Designing a minibinder against a Nocardia oxidoreductase

This site on an oxidoreductase from Nocardia poses a problem of fit: a binder must cover nonpolar side chains spread over helix, strand and loop while accommodating the polar groups among them. All structures and binding effects described here come from computed models, not measurements.

Target sequence: MRAHPTAFGWIALEVSRWPEGDKAAIRRLARHLGYRLYWPRPSVLPLIDQIRSADVDAVLTPSPAHLDMIQLNAIMSIADVETLHPRLSFARWATTHGQR

Starting binder, 70 residues: SVASLRARRERIIEENDNIPDFFVRFMDKIIEFAEEHGPGDSPSPEQAPREAEDLLRWALRQLREFIAAQ

The binder meets the target through its second and third helices. Each trial edits the running best, initially the starting design. Residues belong to the binder unless assigned to the target.

Q: What does K29S do in helix 2?

A: It is predicted to impair binding. K29 hydrogen-bonds to the backbone of target S89 and lies against target F90. Serine is probably too short to do the same, though the variant cannot be placed reliably.

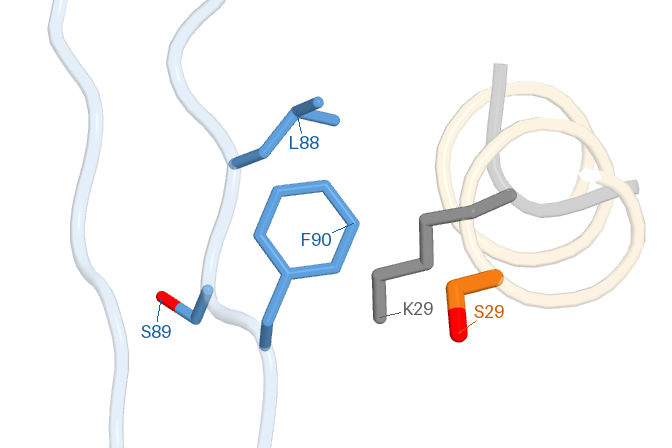
K29S near target L88, S89 and F90, with the old side chain gray, the new one orange and target residues blue. Dashes in these pictures mark polar contacts in a single prediction; a bond that most other predictions lack is treated as absent in the text.

Q: How does F22E+F33W fare?

A: The predicted effect is strongly negative. On helix 2, F22 contacts target M69, L72, N73, M76 and W93, while F33 covers target P86 and L88. The new arrangement is uncertain. A charge in the largely nonpolar patch around position 22 may be costly, but neither edit is isolated.

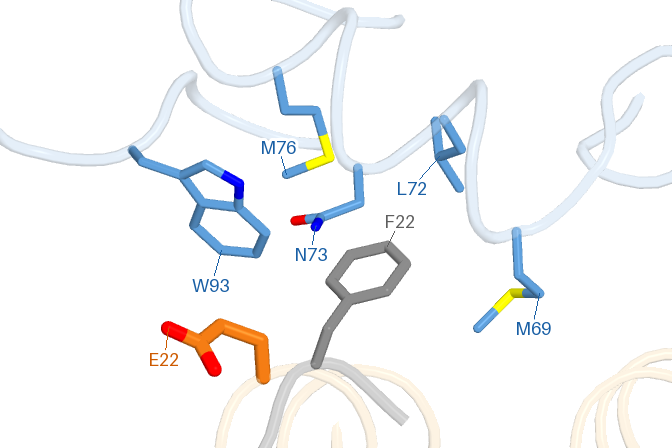
F22E, overlaid on the earlier pose, with target M69, L72, N73, M76 and W93.

Q: What about F33W+W58Y?

A: This is a poorer predicted binder. W33 keeps the same partners as F33. On helix 3, W58 spans target P64, A65, D68 and M69, whereas tyrosine packs only against target A65 and hydrogen-bonds to the backbone of target A65 and L67. Those bonds may not repay the lost coverage.

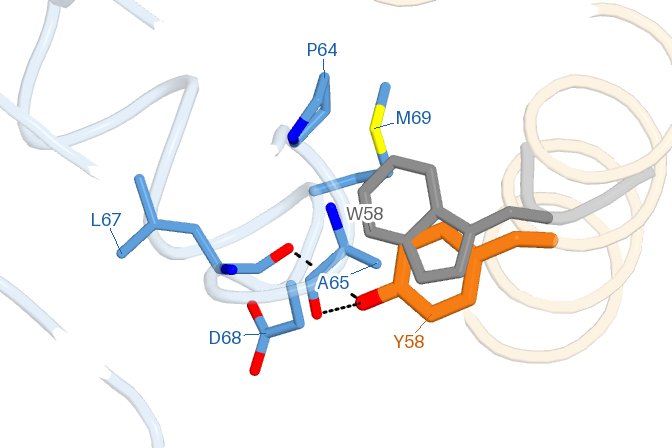
W58Y beside target P64, A65, L67, D68 and M69.

Q: What follows from F22P+F66Y?

A: Affinity is expected to fall sharply. The original rings meet the patch around target M69 and, from position 66, target I70. No dependable pose emerges for the variant. Proline lacks a backbone NH and could disturb helix 2, although the tyrosine may also contribute.

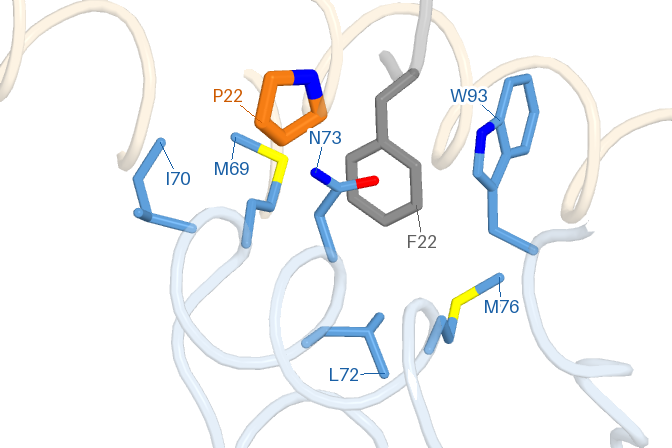
F22P among target M69, I70, L72, N73, M76 and W93.

Q: How does F22Y+W58Y compare?

A: It is a much poorer predicted binder, with unresolved contacts. Position 22 gains a hydroxyl near mostly nonpolar target side chains, and position 58 loses its broad indole ring. Either could be responsible.

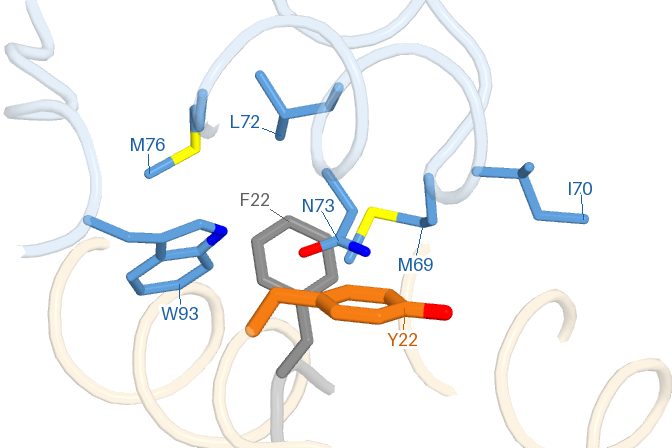
F22Y among target M69, I70, L72, N73, M76 and W93.

Q: What does F22V do?

A: It is predicted to improve binding greatly and becomes the running best. Valine retains target M69, L72, N73 and W93 but gives up target M76, and F26 loses contact with target L72. A compact nonpolar group may let the helix seat more comfortably, though the contacts alone do not explain the gain.

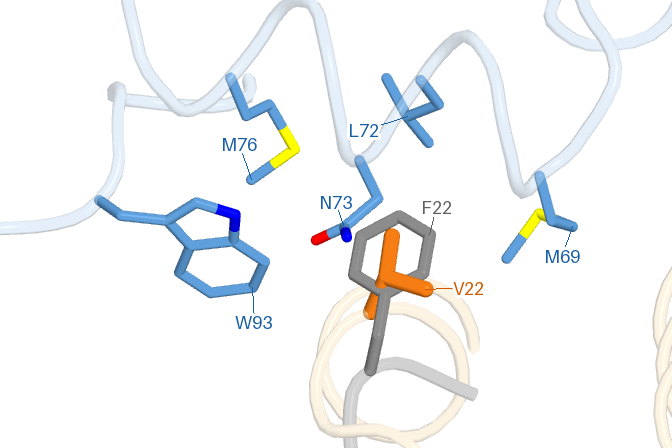
F22V facing target M69, L72, N73, M76 and W93.

Q: What is the effect of V22F+F33V?

A: The predicted effect is negative. F22 regains target M76 and F26 regains target L72, but this undoes a favorable edit. Meanwhile, V33 holds target L88 and no longer reaches target P86, with an effect that cannot be separated out.

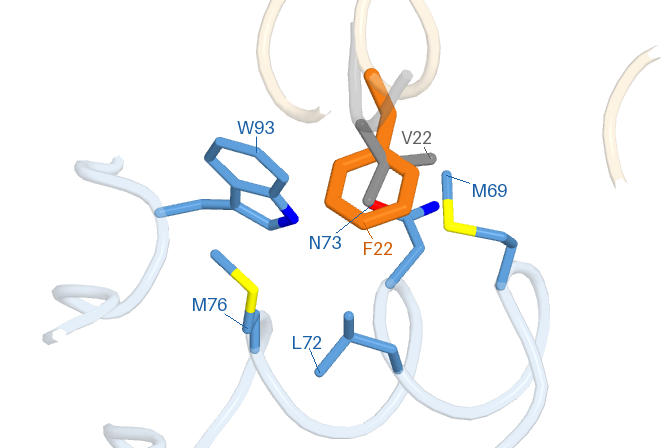
V22F facing target M69, L72, N73, M76 and W93.

Q: How does R25H+E51H fare?

A: The pair is expected to reduce affinity greatly. Like arginine, H25 on helix 2 rests against target F90 and W93. On helix 3, E51 has no stable partner in the running best, and H51 only grazes target H85 and P86. These contacts do not account for the loss, though both edits alter charge.

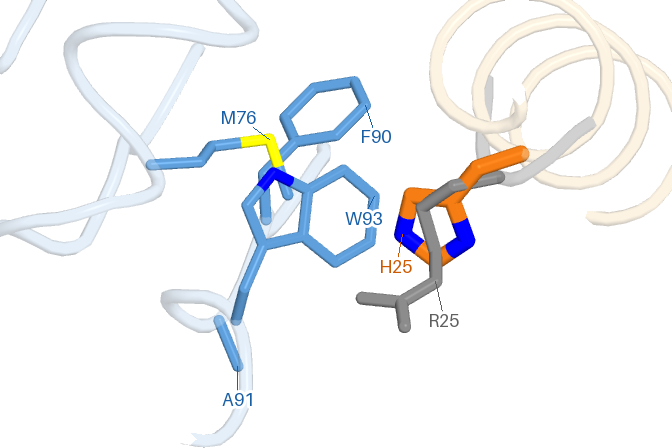
R25H with target M76, F90, A91 and W93.

Q: What happens with I12L+G38L?

A: Predicted binding is severely impaired, and the binder's placement becomes uncertain. Neither I12 in helix 1 nor G38 in a loop consistently touches the target. The cause may lie in the fold, since glycine permits backbone angles that leucine resists.

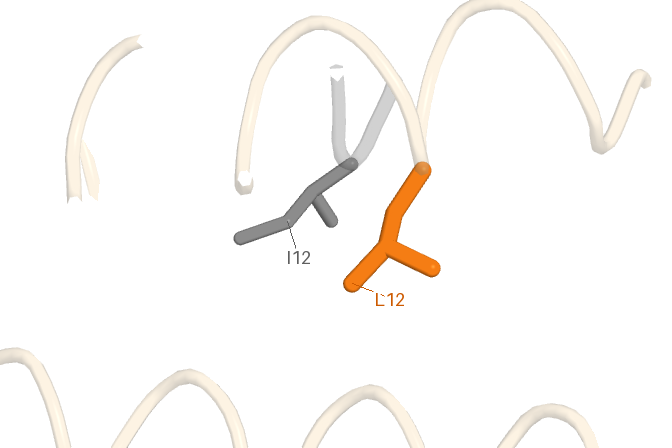
I12L, overlaid on the earlier pose, with no target residue close enough to draw.

Q: And D21E+E51R?

A: The result is a far poorer predicted binder. D21 on helix 2 only brushes target W93, and E51 makes no lasting contact. Lengthening one acid and reversing the other's charge could upset local electrostatics, but there is no trustworthy pose to confirm this.

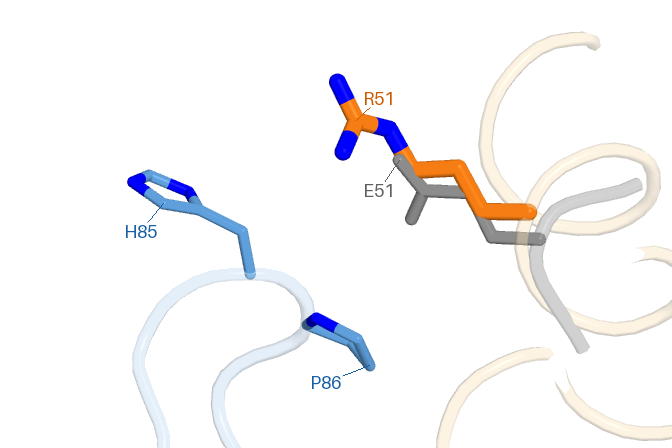
E51R near target H85 and P86.

Q: What does I12L do alone?

A: It is expected to reduce affinity. Neither side chain steadily engages the target, yet Q62 on helix 3 loses its contact with target D68 and its hydrogen bond to the backbone of target M69. A packing change may travel through the fold. The larger loss with I12L+G38L suggests that G38L adds its own cost.

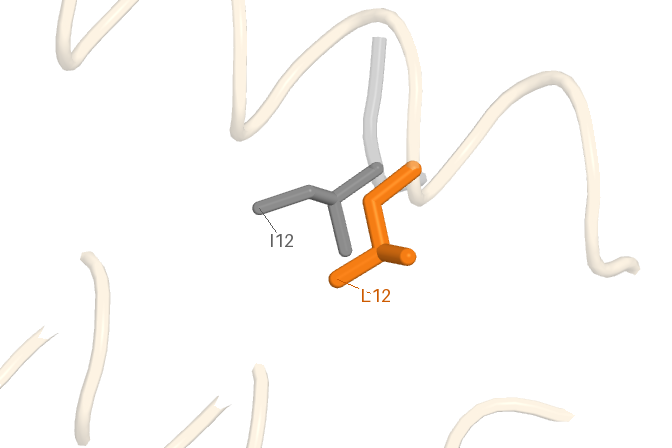
I12L, with no target residue within drawing range.

Q: How does F23L+R25E compare?

A: Its predicted effect is strongly negative. On helix 2, F23 contacts target M69 and R25 lies against target F90 and W93, but where their replacements sit is unclear. Aromatic faces generally suit arginine better than glutamate, which may explain part of the loss.

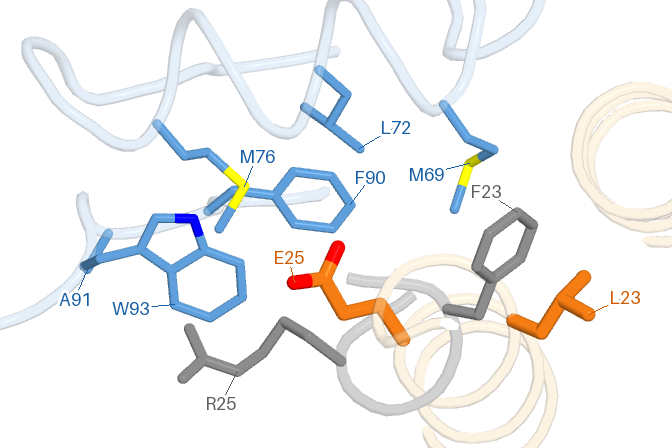
F23L+R25E, overlaid on the earlier pose, with target residues including M69, F90 and W93.

Q: What comes of V22E+K29M?

A: It is predicted to impair binding greatly, and the model settles on no clear arrangement. Glutamate brings charge to valine's mostly nonpolar patch, while methionine cannot reproduce a lysine side chain's hydrogen bond to target S89. Both are plausible costs.

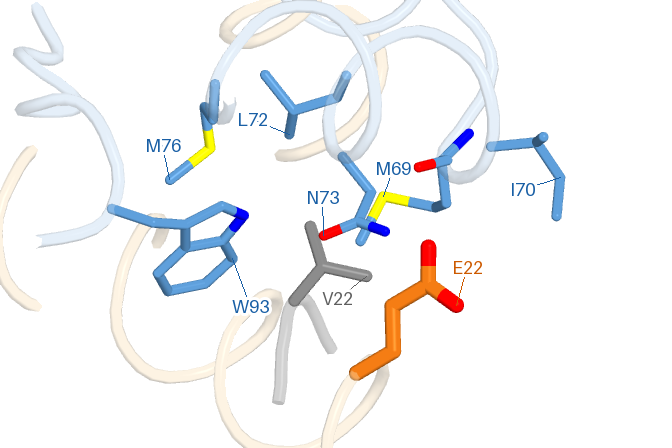
V22E, overlaid on the earlier pose, with target residues including M69, L72, N73 and W93.

Q: What does L55V do in helix 3?

A: It gives a poorer predicted binder. Both side chains touch target P64 and P86, so the contacts offer no explanation. Valine branches close to the backbone and may suit this stretch of helix less well.

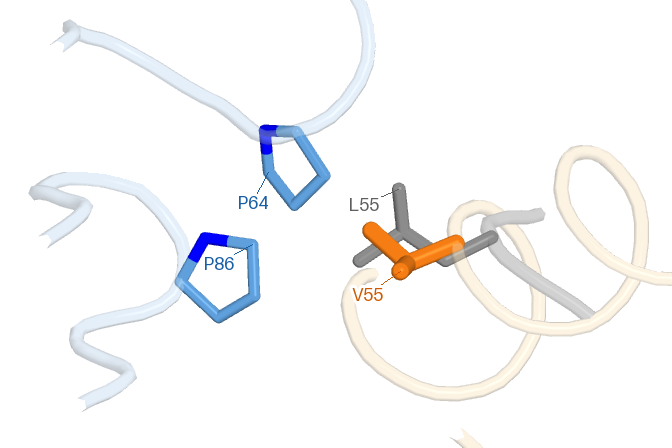
L55V beside target P64 and P86.

Q: What about I30V+L55A?

A: The pair is expected to enhance affinity greatly and is carried forward. Position 30 on helix 2 skims target L88 before and after, while A55 keeps target P86 and releases target P64. Elsewhere, F26 gains target L88, F33 gains target R87 and E51 gains target P86. Smaller side chains may let the helices settle against this stretch of the target, but neither edit can take the credit alone.

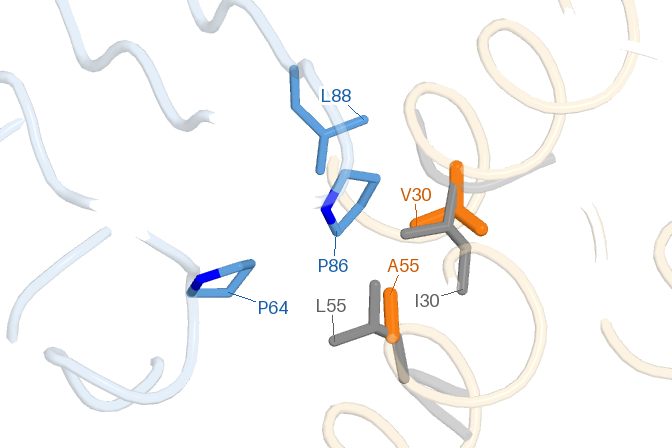
I30V+L55A with target P64, P86 and L88.

Q: How does I31L+A59Q fare?

A: The predicted effect is large and negative, with no reliable pose. I31 on helix 2 lacks a steady target partner, and A59 on helix 3 just reaches target M69. Glutamine might crowd that spot, or leucine might alter internal packing.

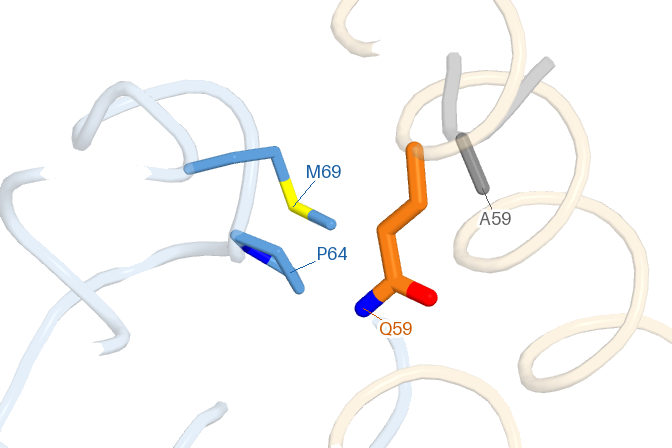
A59Q near target P64 and M69.

Q: What happens with R25I+F33L?

A: Expected affinity drops steeply. I25 keeps target W93 but loses target F90, and L33 keeps target P86 but loses target R87 and L88. Both replacements are nonpolar, yet they appear to lack the reach of the originals.

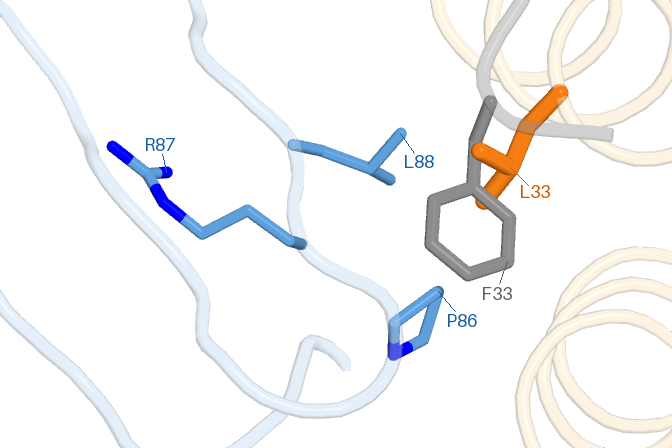
F33L beside target P86, R87 and L88.

Q: What is the effect of E51N+A55L?

A: This is a much poorer predicted binder. Leucine recovers target P64, but N51 loses target P86. Contacts also disappear between F26 and target L88, F33 and target R87, and W58 and target D68. Bulk at position 55 may hold the surfaces apart, though E51N could share the blame.

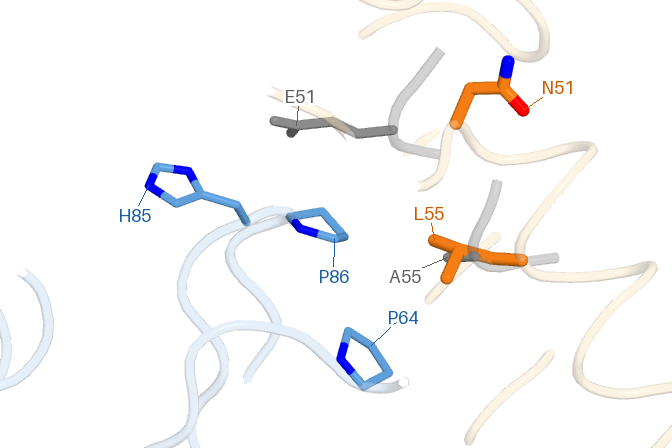
E51N+A55L with target P64, H85 and P86.

Q: How does D17P+L60E compare?

A: Its predicted effect is positive, making it the running best. Neither position has a steady target contact before or after, so direct contacts do not explain the gain. Proline may stiffen the loop at 17, or glutamate on helix 3 may favorably shift the binder's charge.

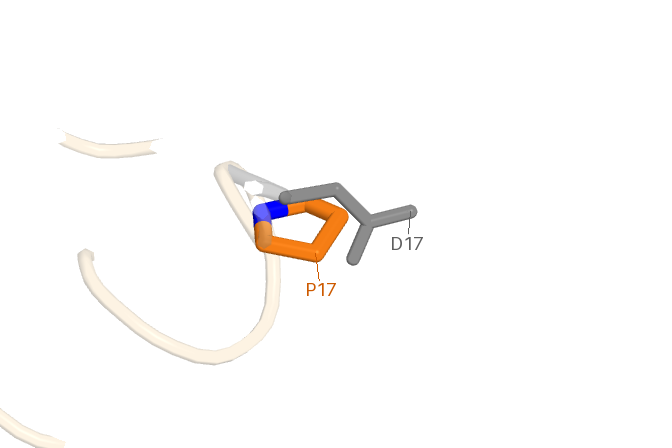
D17P, with no target residue near enough to show.

The overall best design carries D17P+F22V+I30V+L55A+L60E. It is a far better predicted binder than the start, and its interface is modelled with confidence.

Final sequence: SVASLRARRERIIEENPNIPDVFVRFMDKVIEFAEEHGPGDSPSPEQAPREAEDALRWAERQLREFIAAQ

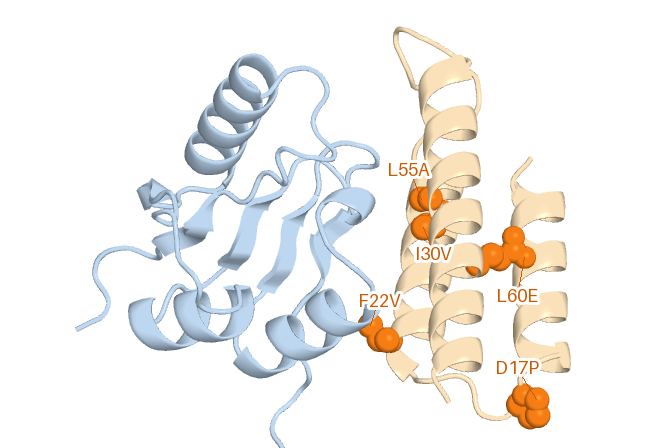
The final complex, with the target pale blue, the binder pale orange and side chains that differ from the start as orange spheres.

For this target, the predictions favor compact nonpolar valine at position 22, against target M69, L72, N73 and W93, and the small pair V30 and A55 near target L88 and P86. Aromatic side chains supply the surrounding coverage: F23, F26 and W58 around target M69, F33 along target P86 to L88, and F66 on target I70. Long polar side chains complete the interface, with R25 against target F90 and W93, E51 beside target H85 and P86, and K29 and Q62 hydrogen-bonding to the target backbone.

The predictions disfavor phenylalanine at 22, serine at 29, valine at 55 and, away from the interface, leucine at 12. Less directly, paired edits argue against charge or proline at 22, smaller side chains at 25, 33 and 58, and added bulk at 38, 55 and 59.